Mutating a nanobody against the iron transporter FeoA

The target was the iron transporter FeoA from Pseudomonadota: MDMSRTVVPALDLVSLPRRQRATVAAIDWTRLAVPEARRLRELGFDEGVAVEVLHRASLGSGPIACRIGRMTVALRRAVAGAVHVAPATAE

The starting nanobody, numbered sequentially along its chain, was: QVQLQESGGGLVQPGGSLRLSCAASGLTFSIESMGWFRQAPGKEREFVAMIDWSDGSADYADSVKGRFTISRDNGKNTVYLQMDSLKPEDTAVYYCAAIIDIDDQLELLFGYLSWGQGTQVTVSS

Here is the predicted structure of the unmutated complex.
């Protein structure tokens, strides 16, 4: 096990398994245009907020339906890929 | 603009069945997924089921799995929810939801989530 550098898993909303509870760990704002970043903030994506993937439309191209806090939203995968998550403790 | 019209709600006894329908209409649009959410009095809107429009794969909330079945008719732009073994806990307004691809630059980045007006389902003895 490498002790000199901690590897932080880069789990994002695209890769989060359906119905697995997680929290927003970080958002890579550098991957987002200004309107995308503003919209993501308006939807409540912020560090520490609870998130869960509800449904993925077709593999590869479709948007992801997710719960964020108390809201339900749909994100394109390019935007969802900028949202990094920390999964909840495994059951 | 896309309109979603639900139908099929009503009053039913515990153990009974209902079938909800939701038809999408409007100008040029492409459906990515459709599904159902519900909101009981004093509670937050919660996910029930959603179906992928292209391959028909479905996701269900744990509370309805095995009792509810979602299906679609692509030719009619219609999603259905067959609700069997209904319980008083299923009492809620059921909302149709659709993820629609509209030719709008911002919506191409975020997907467009559209909602119906809701249909009441009441399960009472």
């Amino acid at each position: 096990m490498d002790m000199s550098r901690t590897v932080v898993p880069a789990l994002d909303l695209v890769s989060l398994p359906r119905r697995q509870r997680a929290t927003v760990a970080a958002i890579d704002w550098t991957r987002l245009a200004v309107p995308e970043a503003r919209r993501l903030r308006e939807l409540g994506f912020d560090e520490g907020v609870a998130v869960e993937v509800l449904h993925r439309a077709s593999l590869g191209s479709g948007p992801i339906a997710c719960r964020i806090g108390r809201m339900t939203v749909a994100l394109r995968r390019a935007v969802a890929g900028a949202v990094h998550v920390a999964p909840a403790t495994a059951e | 603009q896309v309109q979603l019209q639900e139908s099929g709600g009503g009053l039913v006894q515990p153990g009974g069945s209902l079938r909800l329908s939701c038809a999408a209409s409007g100008l040029t649009f492409s459906i990515e997924s459709m599904g159902w959410f519900r909101q009981a009095p004093g509670k937050e809107r919660e996910f029930v089921a959603m179906i992928d429009w292209s391959d028909g794969s479905a996701d269900y909330a744990d509370s309805v799995k095995g009792r509810f079945t979602i299906s679609r008719d692509n030719g009619k732009n219609t999603v259905y929810l067959q609700m069997d073994s209904l319980k008083p806990e299923d009492t809620a307004v059921y909302y149709c939801a659709a993820i629609i691809d509209i030719d709008d630059q911002l919506e191409l980045l975020f997907g467009y989530l559209s909602w119906g007006q809701g249909t009441q389902v009441t399960v009472s003895s």

All the structures and binding outcomes here came from computational prediction, and none was measured.

The first variant carried L109A and F110L in the nanobody's CDR3, and its predicted affinity stood about level with that of the starting sequence. F110 had nestled among the target's E36, R39, L40, L43, L75 and V79, whereas leucine reached only R39 and L43. A109 lost a backbone hydrogen bond to the target's R76. The contacts did not explain why this cost so little. The starting design remained the parent sequence.

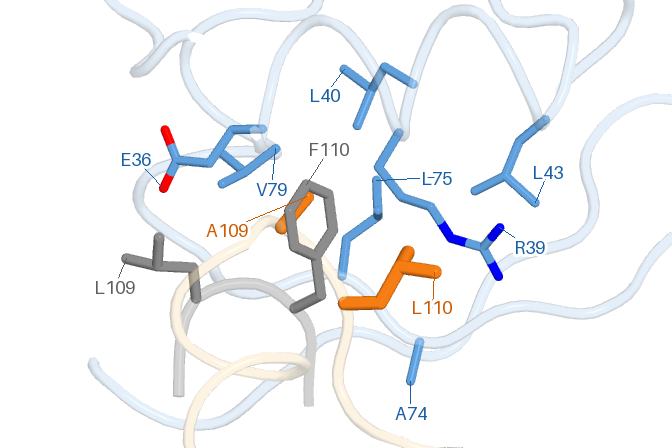
L109A and F110L are shown near the target's E36, R39 and L43, with old side chains gray, new ones orange and target residues blue. In every panel, a dashed line is a polar contact in that particular model; the text counts only contacts that most of the models share.

Next came S33E in CDR1, and with it a predicted loss in affinity. Serine had only grazed the target's H55 and A57. The variant could not be placed reliably on FeoA, so crowding by the longer, charged glutamate was only a guess.

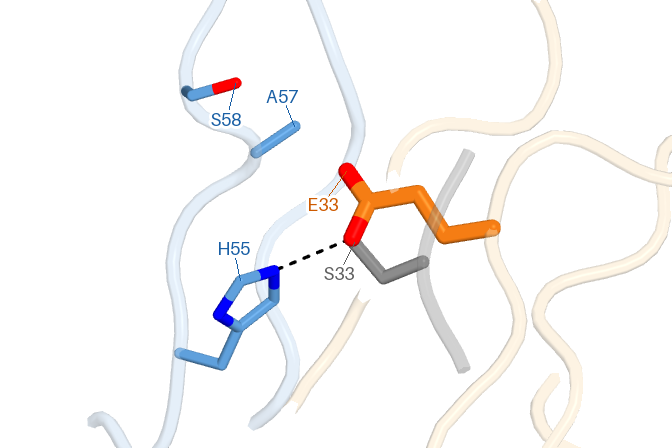
S33E is shown beside the target's H55, A57 and S58.

The sequence containing D59K and L108F was predicted to bind more loosely. D59, in CDR2, had made a salt bridge with the target's R18 and a hydrogen bond to its H55, while L108, in CDR3, had merely brushed its R76. No dependable complex emerged. Lysine facing arginine was a natural suspect, but this pair could not separate the two mutations.

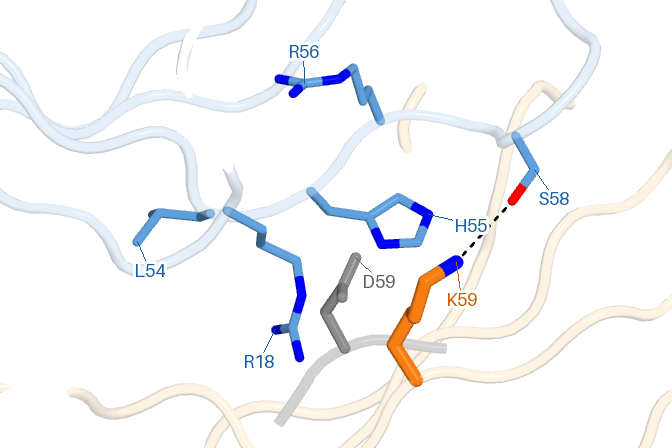
D59K is shown with the target's R18 and H55.

D52L, in CDR2, yielded a binder expected to grip far less firmly than the parent sequence. Aspartate had rested against the target's loop residues A57 and S58, and with leucine there was no convincing binding arrangement. Perhaps that spot suited a short, polar side chain.

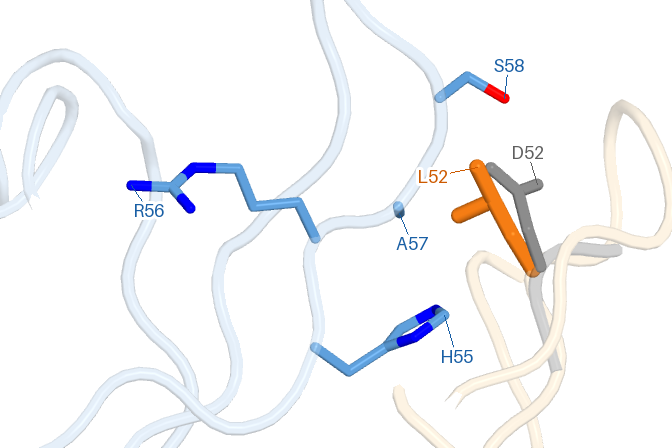
D52L is overlaid on the parent pose, near the target's A57 and S58.

After L109M and L113R, computed affinity stayed roughly where it had been. The two leucines had touched the target's E36 and its strand residues T72 and V73, respectively, and neither replacement held a lasting contact. The nanobody shifted, bringing its L106 against the target's P63, L75 and R76, which may have compensated.

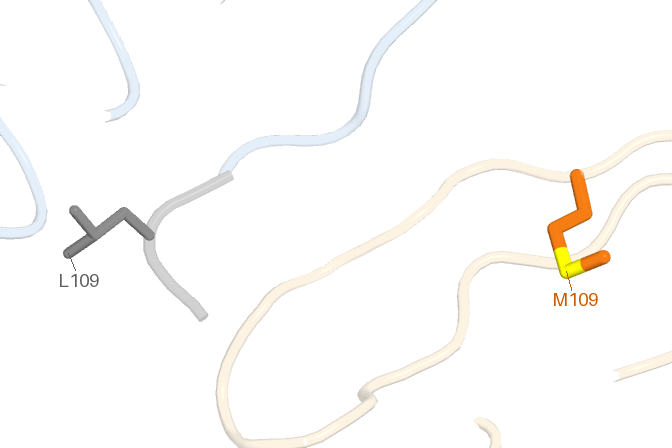
L109M is shown with the old binder overlaid on the new pose and no target residue near enough to draw.

D59K was then tried alone, and the prediction was a large loss in affinity. Again the nanobody found no reliable position. This time the lysine was isolated, and the likely explanation was that attraction to the target's R18 had turned into repulsion.

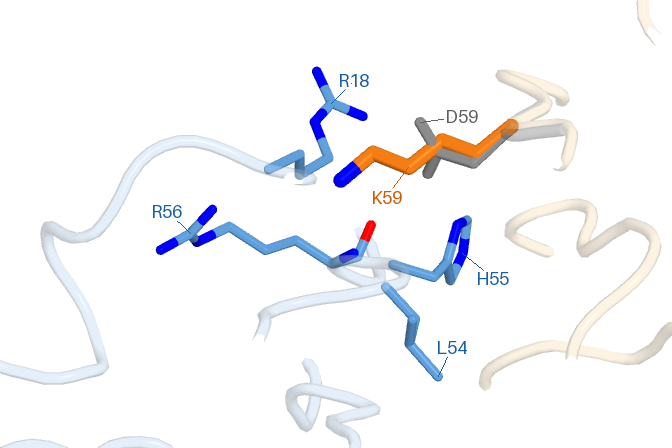
D59K is overlaid on the parent pose, beside the target's R18 and H55.

The sequence with S54I in CDR2 and L108I in CDR3 was modelled as binding about as tightly as before. The old residues had only skimmed the target's S58 and R76, and neither isoleucine found a steady partner, so little seemed at stake. The binder's G111 gained a backbone hydrogen bond with the target's A74, but the parent sequence was kept.

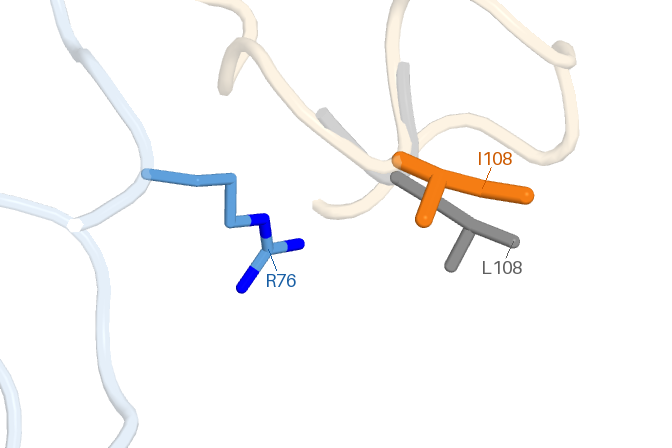
L108I is shown near the target's R76.

S33A with L109G gave a binder predicted to hold on about as firmly as the parent sequence. Alanine still grazed the target's H55. Glycine gave up leucine's contact with the target's E36 but kept the backbone hydrogen bond to its R76, suggesting again that the leucine side chain contributed little.

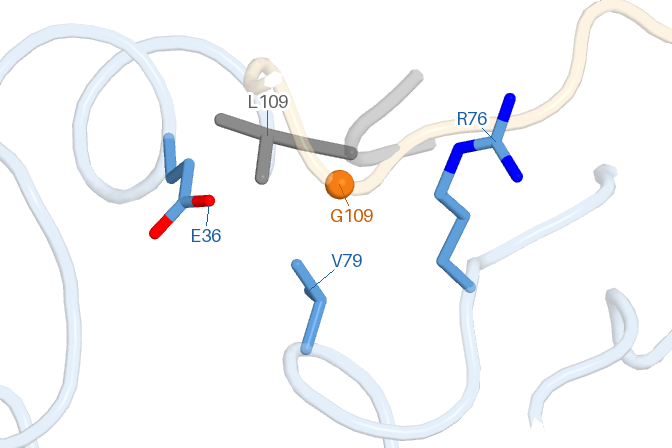
L109G is shown with the target's E36, R76 and V79.

With D59M, predicted affinity fell far below that of the parent sequence, and no trustworthy complex formed. Methionine is neutral, so repulsion could not account for both substitutions tried here. More likely, aspartate's own bonds to the target's R18 and H55 mattered.

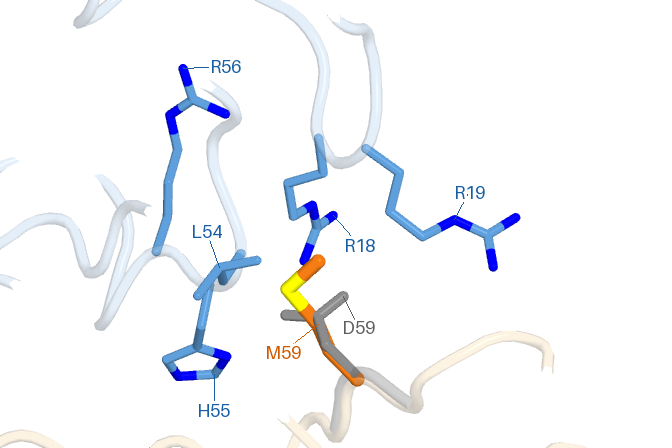
D59M is overlaid on the parent pose, near the target's R18, R19 and H55.

Variant L109N brought a computed gain in affinity. Where leucine had simply leaned on the target's helix residue E36, asparagine hydrogen-bonded to it, while touching A78 and keeping the backbone bond to R76. Its amide could donate a hydrogen bond to the carboxylate, which plausibly set it apart from alanine, methionine and glycine. This became the parent sequence.

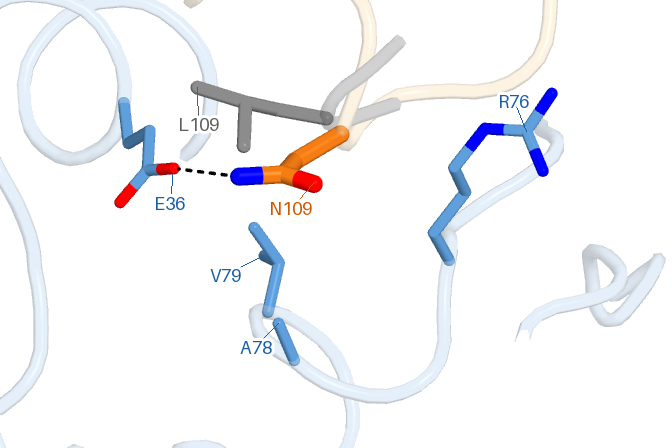
L109N is shown with the target's E36, R76 and A78.

Adding G111L and L113F in CDR3 yielded a binder expected to grip more firmly. Glycine had offered a backbone hydrogen bond to the target's A74, whereas leucine lay across P63, A74, L75 and R76. Phenylalanine extended the contact at the target's T72 to A65 and V73. The nanobody shifted, its framework E44 leaving the target's R70 and pairing with R21. Fuller nonpolar coverage of the strands probably helped, though neither mutation could be credited alone. Both were carried forward.

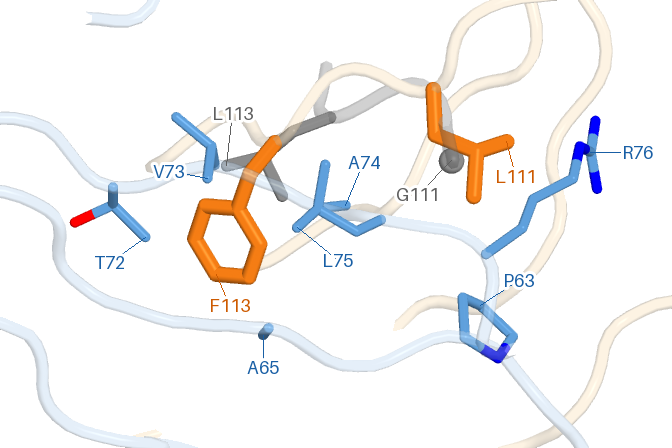
G111L and L113F are shown against the target's P63, A65 and T72 through R76.

After I99Y, also in CDR3, predicted affinity stood below that of the new parent sequence. Tyrosine kept isoleucine's contacts with the target's P63 and A74, reached A65 and hydrogen-bonded to H55. However, the binder's L111 lost its hold on A74, so the larger ring may have disturbed neighbouring packing.

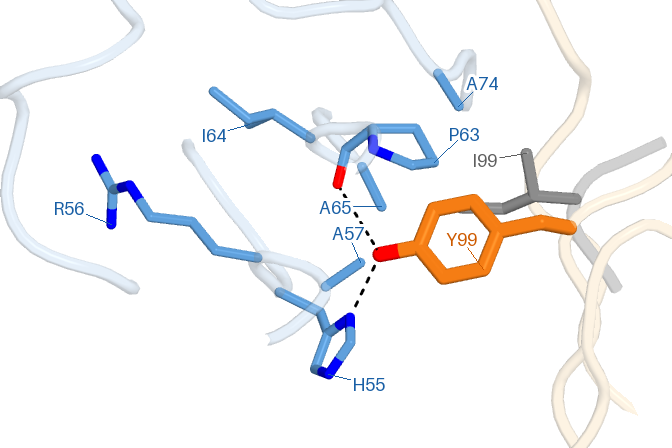
I99Y is shown among the target's H55, P63, A65 and A74.

For L108N with L111W, the computed result was a large loss in affinity. Asparagine dropped the contact that L108 had by then made with the target's E36, and tryptophan retained A74, L75 and R76 but missed P63. The nanobody moved, and its E32 lost a salt bridge to R76. Tryptophan may have been too bulky, although it was not tested alone.

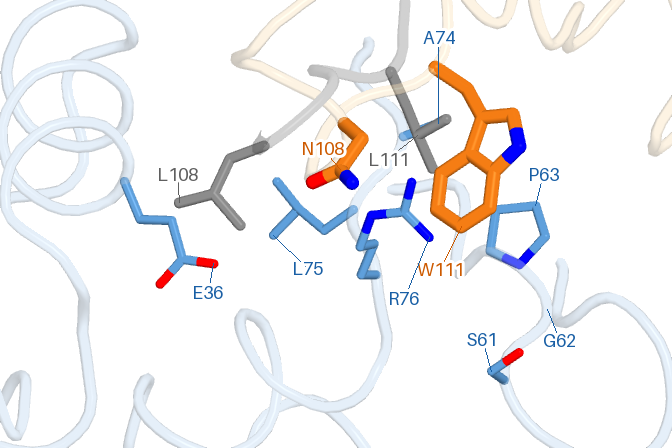
L108N and L111W are shown with the target's E36, P63, A74, L75 and R76.

The sequence containing F110K and L111F was predicted to bind far more loosely. Lysine stayed against the target's R39 but left P35. F111 gained a backbone hydrogen bond to R39 while losing A74 and L75, and as the nanobody shifted, its E32 again lost the bridge to R76. An aromatic ring at 111 possibly fitted the strand poorly, but lysine's share was unknown.

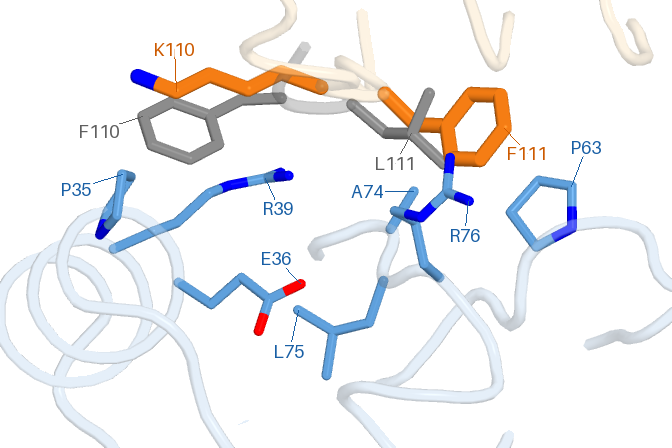
F110K and L111F are shown near the target's P35, R39, P63 and R76.

D59S with I99T produced a binder modelled as gripping far less firmly. Serine kept the hydrogen bond to the target's H55 but lost those that aspartate now made to S58. Threonine scarcely reached the target's P63 and A74, where isoleucine had packed, and the pose changed. Either smaller side chain could have been responsible.

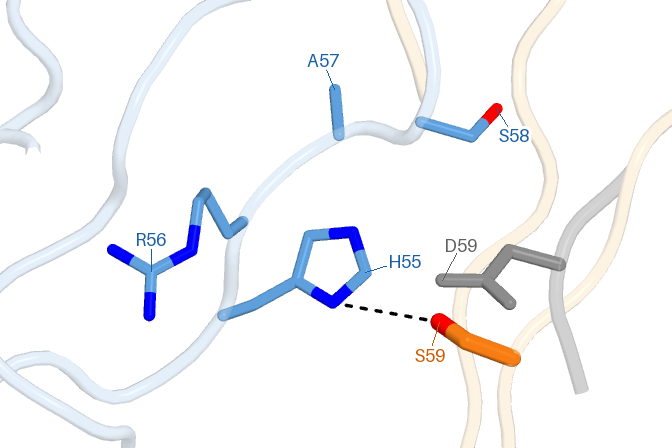
D59S is shown beside the target's H55 through S58.

With I102R and F110R in CDR3, predicted affinity rose above that of the parent sequence. Position 102 had no stable target contact before or after. R110 lost phenylalanine's contact with the target's P35 and lay against R39, despite their like charges, so the local contacts did not explain the gain. The nanobody resettled, bringing its E32, F37 and F47 against the target's P63, T72 and L54, respectively, which may have helped. Both mutations were kept.

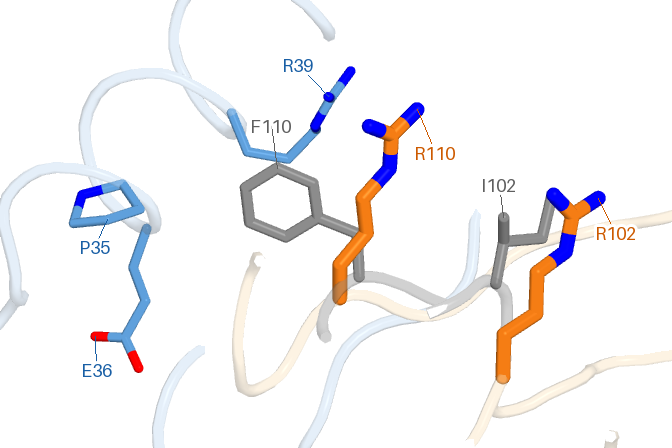
I102R and F110R are shown with the target's P35, E36 and R39.

The best design overall thus carried I102R, L109N, F110R, G111L and L113F, and was predicted to bind far better than the start: QVQLQESGGGLVQPGGSLRLSCAASGLTFSIESMGWFRQAPGKEREFVAMIDWSDGSADYADSVKGRFTISRDNGKNTVYLQMDSLKPEDTAVYYCAAIIDRDDQLELNRLYFSWGQGTQVTVSS

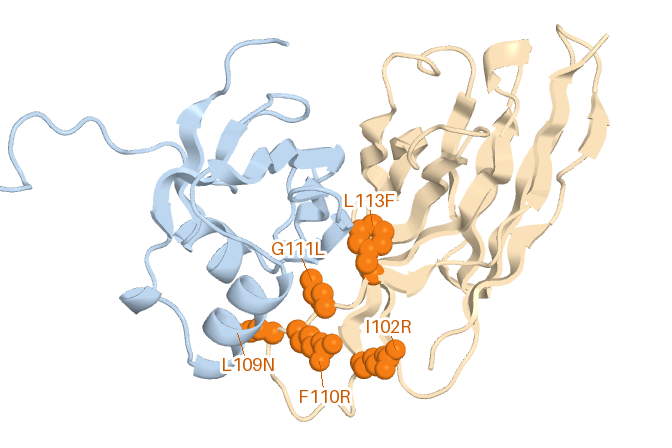
The final complex is shown with the target pale blue, the binder pale orange and the mutated side chains as orange spheres.

So what did FeoA want from a binder? The predictions favored acidic residues facing its arginines: the binder's D59 at R18, D62 at R19, and E32 and D101 at R76. Of these, only D59 was mutated, and every variant replacing it fared worse. They also favored keeping the binder's D52 beside the target's A57, and placing a hydrogen-bond donor, asparagine, at 109 opposite the target's E36.

Over the target's P63 and its T72 to L75 strand, the predictions favored fitted hydrophobic side chains, namely the binder's I99, L111 and F113, with framework F37 and F47 covering the target's L54. Position 110 did not need to be aromatic, although arginine there was favored only in company with R102. The changes to avoid, by these predictions, were glutamate at 33, leucine at 52, loss of aspartate at 59 and tyrosine at 99, and, less certainly because they came in pairs, threonine at 99 and aromatic rings at 111.